Substitutions in a nanobody against a Nocardia DUF5753 protein

The target is a DUF5753 domain-containing protein from Nocardia: MGLINRSLSPLEVDLVLDEGVLRRIVGGARLMSRQLRHLADMPPNVSVRVLPDCAGYPMGKAVDAFTLLDFGANSGKANEPPVVYVESFAGSMHLETPRSVRAYREAFWRIQRVALDRSESKRLLRRVAKEYGP

The starting nanobody, numbered sequentially along the chain, is: QVQLQESGGGLVQAGGSLRLSCAASGRTSSILFMGWYRQAPGKERELVATILNGGGTNYADSVRGRFTIARDNAKNTVYLQMNSLNPEDTAVYYCNALRAELALLLLDFYWGQGTQVTVSS

Computed backbone of the complex, before any changes:
């Protein structure tokens, strides 16, 4: 599709959330419900996908949540790689060095192959939000 | 809540230089990156430069080598040094930030009001 990338000229964000994170209450049920609905309704440049519990640990260990930041969605600038941000209970990891990015690019690919697609993820986010309350 | 305040725009002759500033305030501890976009009349908003929390930078090809993005450690302020300006750089320049706190399921974008840069020939 050669249509204009106006909504994609800004930063592209691919967010993958572990299903367990959605069910871990932080800030109370009302805040959880609000935040889950917000995530389900993100604008087109933000793709939110959920890694279901049945996918296990594709990176060999538990991952709470991570974000891939991709600059220039259809760029031929392969030398400007995406950045992986990993947030865990112990702290945040910013993976910006070329060595780290290469290692995590493959791991991110593995996770994305087993994550729910965007439509399935939206439905799950809304379902869990409803379980927390209106 | 993050507020972004741009400054430093103006009129400059071709070949000249300008330095834009973007000061961030509010809940700045969870900003993943800040950056500059620009929008010329009749054109779409385009990425100019970004700087990540860890210091990594990226530039659009049209500005690489002429523009430099930098961060002031103490002031939560990002600068765009623009050298060798030409009329094609004329645009409104917007500061942008992405804030995330994934333990709270928070992911939001913030934009400044824009500052005009005009390069005369």

All structures and binding effects here are computed, and none has been tested experimentally.

Step 1 makes L32F, N53D, G56L and L98Y in the binder, and predicted affinity for the target falls. Originally, Leu32 in CDR1 rests against target Leu69 and Tyr85, Asn53 in CDR2 meets target His94, and the binder's Gly56 and Leu98 only graze the surface. The variant cannot be placed reliably, so crowding by the larger side chains is only a guess. The starting design remains the running best.

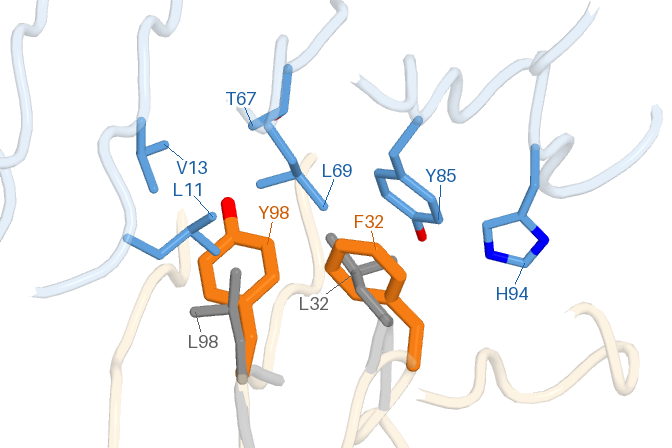
L32F and L98Y near target Leu11, Leu69 and Tyr85, with old side chains gray, new ones orange and target residues blue. These views use one predicted model apiece and draw its polar contacts as dashes; a bond that most other predictions lack is treated as absent in the text.

Step 2 tries G54V and L106T, which increase binding according to the structural model. Gly54 in CDR2 hardly reaches the target, whereas valine contacts target Leu95. In CDR3, threonine turns a glancing contact with target Gln35 into a hydrogen bond. Binder Asn53 also gains a hydrogen bond to target Tyr85, while binder Leu102 loses its packing against target Glu87. Either the added nonpolar contact or the better polar match could be responsible, and both substitutions carry forward.

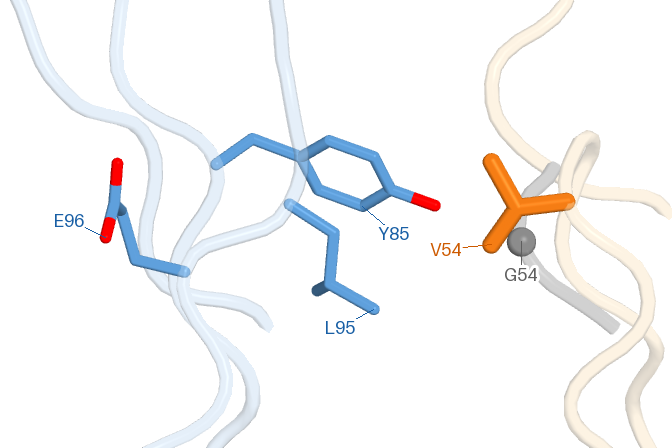
G54V beside target Tyr85, Leu95 and Glu96.

Step 3 combines L52E, L105H, L107M and D108L, and scoring suggests much poorer binding. In the running best, Leu52 touches target Val83, and the other replaced residues line a target helix: Leu105 among its Met32, Gln35, Leu36 and Leu39, Asp108 hydrogen-bonded to its His38, and Leu107 against Met42 just beyond it. No dependable complex emerges. Putting polar groups on greasy surfaces while removing a hydrogen-bonding side chain is a plausible cause, and the set is dropped.

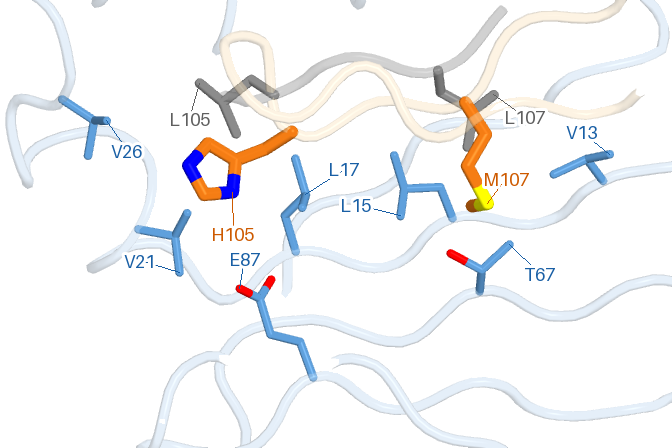
L105H and L107M overlaid on the earlier pose, near target Leu15, Leu17 and Val21.

Step 4 gives the L102G and L107N variant, in which the predicted interaction is greatly weakened. Binder Leu102 normally lies against target Leu15, Ala65 and Met93, with binder Leu107 on target Met42. Glycine removes a side chain altogether and asparagine makes the other polar, so lost hydrophobic burial is the likely cost, though the new geometry is uncertain. Neither is kept.

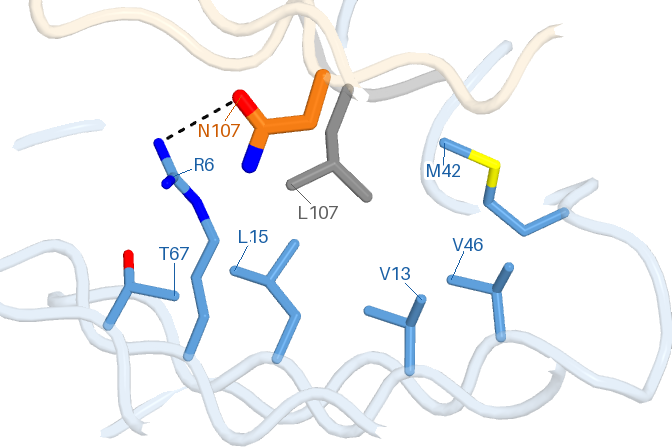
L107N near target Val13, Leu15, Met42 and Val46.

Step 5 introduces L102W and L104F, which are expected to make the binder bind far worse. These keep the hydrophobic character of Leu102, by target Leu15 and Ala65, and of Leu104, on target Val26, yet the model finds no convincing fit. Shape may matter as much as greasiness, since rigid rings cannot always settle where a leucine does. Both leucines stay.

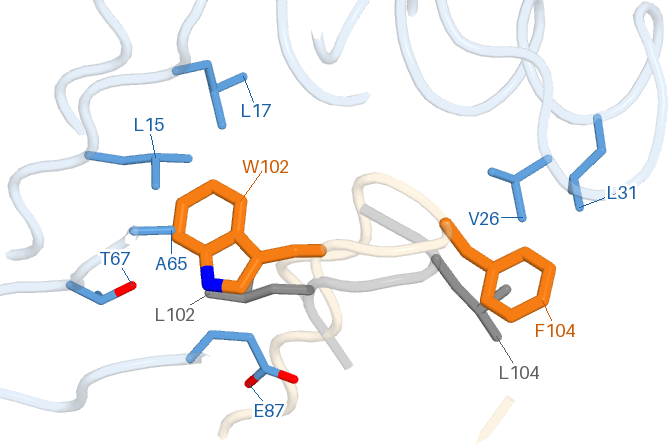
L102W and L104F near target Leu15, Val26 and Ala65.

Step 6 makes N58P and D108G, after which computed affinity is reduced. Binder Asn58 contacts target Phe71 and Glu80 beforehand, and binder Asp108 forms a hydrogen bond to target His38 that glycine has no side chain to reproduce. Proline also restricts the backbone while glycine loosens it, so loop shape could suffer, although there is no trustworthy pose to check. The pair is discarded.

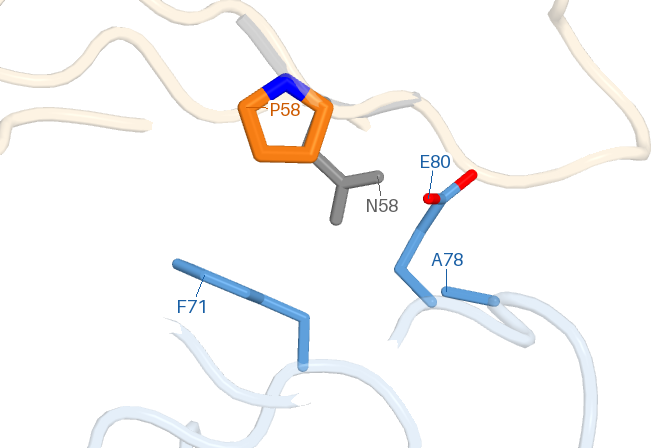
N58P overlaid on the earlier pose, near target Phe71, Ala78 and Glu80.

Step 7 pairs L102R with D108E, and the model predicts a sharp decrease in binding. Arginine would bring a charge to the nonpolar patch around target Leu15 and Ala65, while glutamate keeps the charge facing target His38 but lengthens its reach. The arginine looks more suspect, but with no settled pose and both changed together, that is an inference. The running best stands.

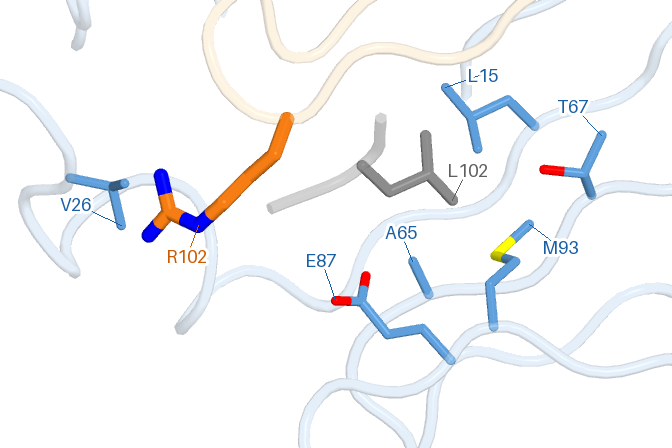
L102R overlaid on the earlier pose, near target Leu15, Ala65 and Glu87.

Step 8 tests L105I and L107Y, and scoring points to poorer binding. Isoleucine still contacts target Met32, Leu36 and Leu39 and adds Val21, but loses the packing and backbone hydrogen bond with target Gln35. Tyrosine lies on target Leu15 instead of Met42. The nanobody shifts, so that its Leu102 regains target Glu87 while its Thr50 leaves target Phe71 and its Phe109 leaves target Leu11. These CDR3 changes appear to disturb distant contacts too, and they are not retained.

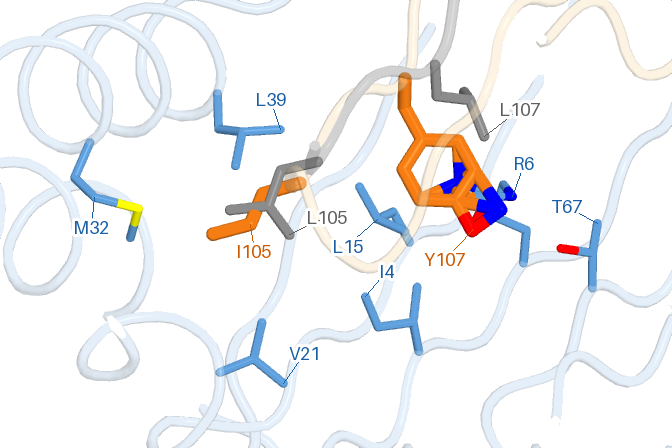
L105I and L107Y near target Leu15, Val21, Met32 and Leu39.

Step 9 produces the L32R, N58K, L104M and L105P variant, whose modeled interaction is much weaker. Positive charges replace binder Leu32, on target Tyr85 and Met93, and binder Asn58, on target Phe71 and Glu80. Methionine replaces the leucine on target Val26, and proline probably cannot fill the site on the target helix as leucine does. Without a credible complex these effects cannot be separated, and nothing carries forward.

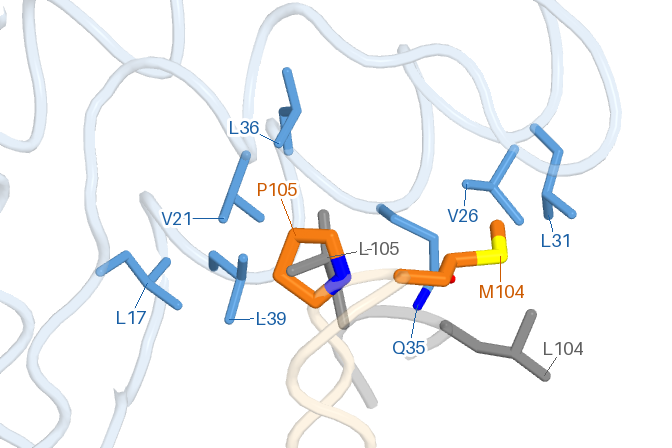
L105P and L104M near target Val26, Gln35, Leu36 and Leu39.

Step 10 applies V54N and L105Y, and the nanobody is predicted to bind far worse. Asparagine puts a polar group where valine meets target Leu95. Tyrosine asks the site between target Met32, Leu36 and Leu39 to accept a ring and a hydroxyl, which may be too much bulk and polarity. The binding mode is unresolved, and both are rejected.

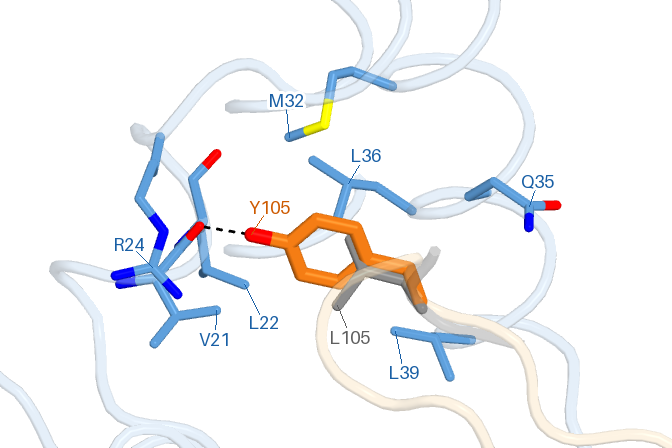
L105Y among target Val21, Met32, Leu36 and Leu39.

Step 11 makes T50N, N53S, L107I and F109M, and estimated affinity drops. Asn50 keeps the contact with target Phe71, and Ile107 keeps target Met42 while adding a backbone hydrogen bond to target His38. However, Ser53 lacks asparagine's hydrogen bond to target Tyr85, and Met109 only brushes target Leu11, where phenylalanine covers Leu11, Val13 and Val46. The pose shifts and binder Phe33 reaches target Phe71, but the losses seem to outweigh the gains. The design from step 2 is still the running best.

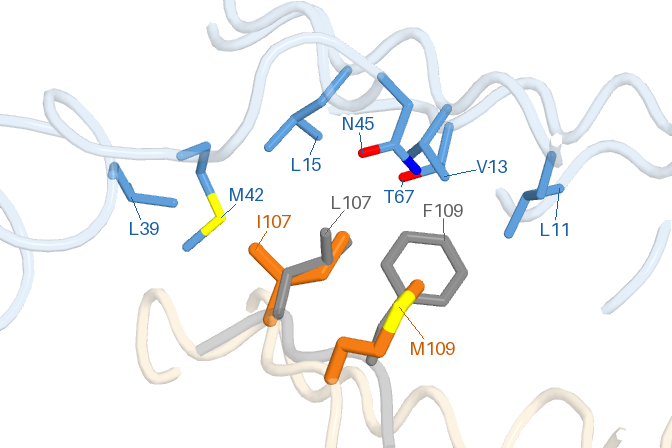
L107I and F109M near target Leu11, Val13 and Met42.

Step 12 tries F33A and T106D, which increase binding according to the model. The local contacts do not explain this, because alanine gives up most of the contact with target Leu11 and aspartate loses the hydrogen bond to target Gln35. The nanobody repositions, though, bringing its Leu32 onto target Leu69, its Ala103 onto target Asp64 and its Leu105 onto target Val21, while its Phe109 leaves target Leu11. Removing a bulky ring may allow better seating overall. This becomes the running best.

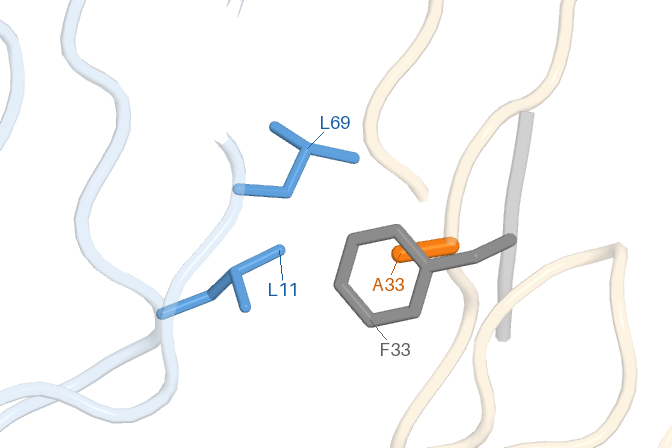
F33A beside target Leu11 and Leu69.

Step 13 combines L105R and F109H, for which scoring suggests much poorer binding. Binder Leu105 is by now surrounded by target Val21, Met32, Leu36 and Leu39, and binder Phe109 leans on target Val46. The variant has no reliable placement. Burying a charge and a polar ring against these residues would probably cost hydration with little in return, and both are dropped.

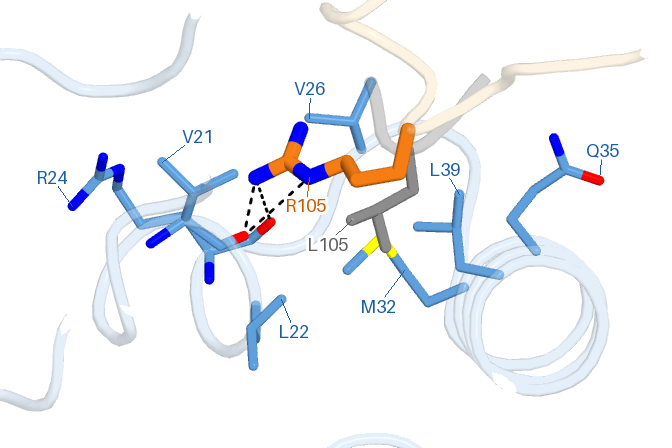
L105R among target Val21, Met32, Gln35 and Leu39.

Step 14 gives the L52W and E101H variant, where the computed interaction is severely weakened. Binder Leu52 fits among target Leu11, Phe71 and Val83, whereas binder Glu101 only skims target Glu87. Tryptophan may be too large for the first site, but the model settles on no clear arrangement and the histidine could contribute. Neither is adopted.

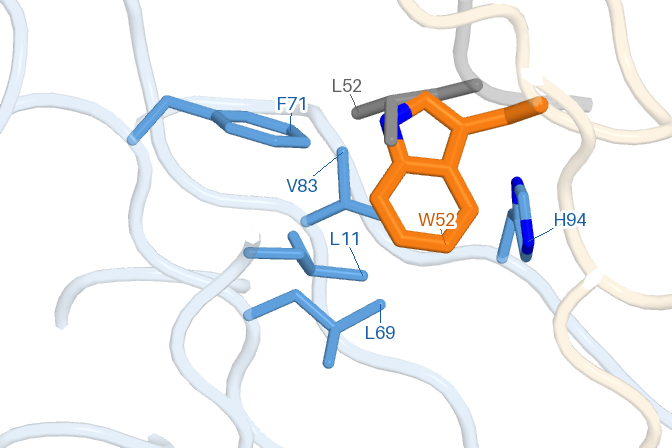
L52W near target Leu11, Leu69, Phe71 and Val83.

Step 15 introduces T28I, N53S, E101D and D106I, and the binder is expected to bind worse. Its position 28 makes no lasting contact either way, Ser53 just grazes target Tyr85, Asp101 loses a faint contact with target Glu87, and position 106 stays marginal at target Gln35. Binder Ala103 also comes away from target Asp64. That loss may matter, but such small differences explain the result poorly. The set is left behind.

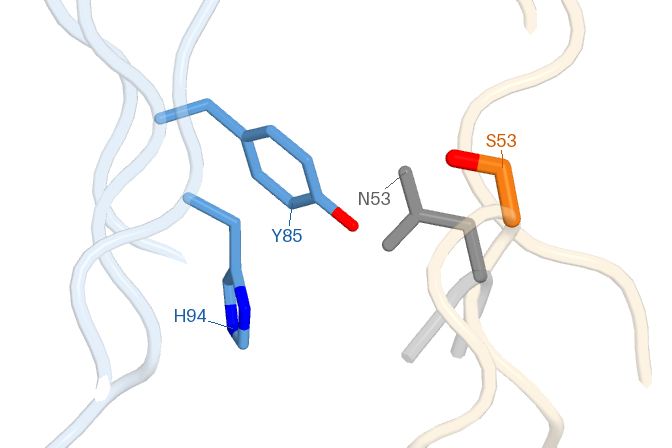
N53S beside target Tyr85 and His94.

Step 16 makes L102R and F109M, and predicted affinity is greatly reduced. Binder Leu102 here nestles against target Leu15, Leu17 and Ala65, with its backbone hydrogen-bonded to target Glu87, and binder Phe109 contacts target Val46. As in step 7, the arginine variant yields no dependable pose, suggesting that the nearby glutamate does not make this site suitable for a positive charge. Losing the aromatic ring may add to the damage, and the running best is unchanged.

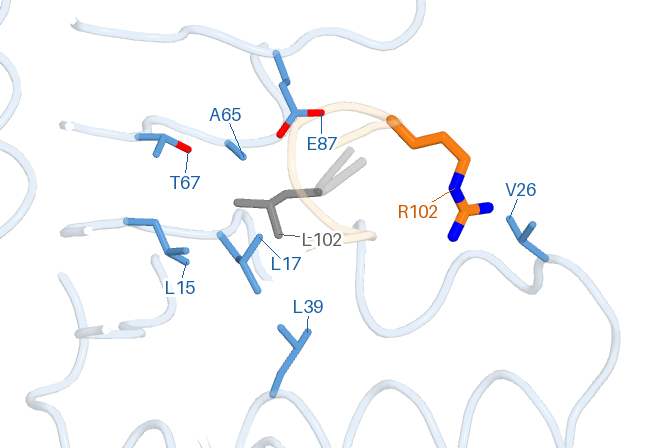
L102R overlaid on the earlier pose, near target Leu15, Leu17, Ala65 and Glu87.

Step 17 brings L52Y, N53S, A103Q and D106T, and the structural model indicates increased binding. Tyr52 keeps target Val83 and exchanges target Leu11 and Phe71 for Leu69. Where Asn53 has no stable contact, Ser53 hydrogen-bonds to target Tyr85 through both side chain and backbone. Gln103 keeps alanine's contact with target Asp64, reaches target Glu87, and hydrogen-bonds to Asp64 and the backbone of target Ser88. Thr106, like the aspartate, only brushes target Gln35.

Elsewhere, binder Leu32 gains a backbone hydrogen bond to target Tyr85 and framework Tyr37 meets target Ile4 and Ser7, while binder Leu32 and Leu105 lose target Leu69 and Val21, respectively. The new hydrogen bonds plausibly drive the gain, although no single substitution can take the credit. All four are kept.

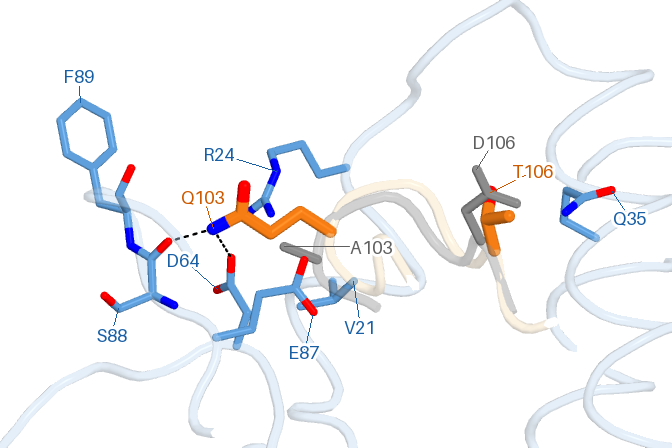
A103Q and D106T near target Gln35, Asp64, Glu87 and Ser88.

The design from step 17 is the best overall and is predicted to bind far better than the start. It carries F33A, L52Y, N53S, G54V, A103Q and L106T, giving this sequence: QVQLQESGGGLVQAGGSLRLSCAASGRTSSILAMGWYRQAPGKERELVATIYSVGGTNYADSVRGRFTIARDNAKNTVYLQMNSLNPEDTAVYYCNALRAELQLLTLDFYWGQGTQVTVSS

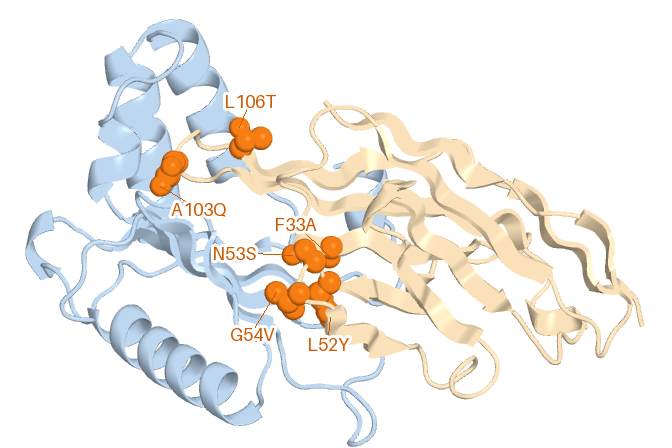
The final complex, with the target pale blue, the binder pale orange and side chains that differ from the start as orange spheres.

For this target, the predictions favor a hydrophobic CDR3 of a particular shape: Leu102 on target Leu15 and Ala65, Leu104 on target Val26, Leu105 against the target helix at Met32, Leu36 and Leu39, Leu107 on target Met42, and Phe109 on target Val46. Binder Asp108 adds a hydrogen bond to target His38. Every variant that alters any of these is predicted to bind worse, although each contains more than one substitution. The framework also takes part, with Tyr37, Arg45, Leu47 and Trp111 covering the target's N-terminal stretch.

Around that core, the predictions favor a small residue at binder position 33, tyrosine or leucine at 52, valine at 54, a small polar residue at 106, and hydrogen-bonding side chains at 53 and 103 facing target Tyr85 and Asp64. These preferences seem to depend on context, since N53S also appears in losing variants, where it forms no such bond. The models argue against charges, aromatic rings, glycine or proline in place of the CDR3 leucines that carry the interface, against giving up Phe109, and against glutamate or tryptophan at position 52.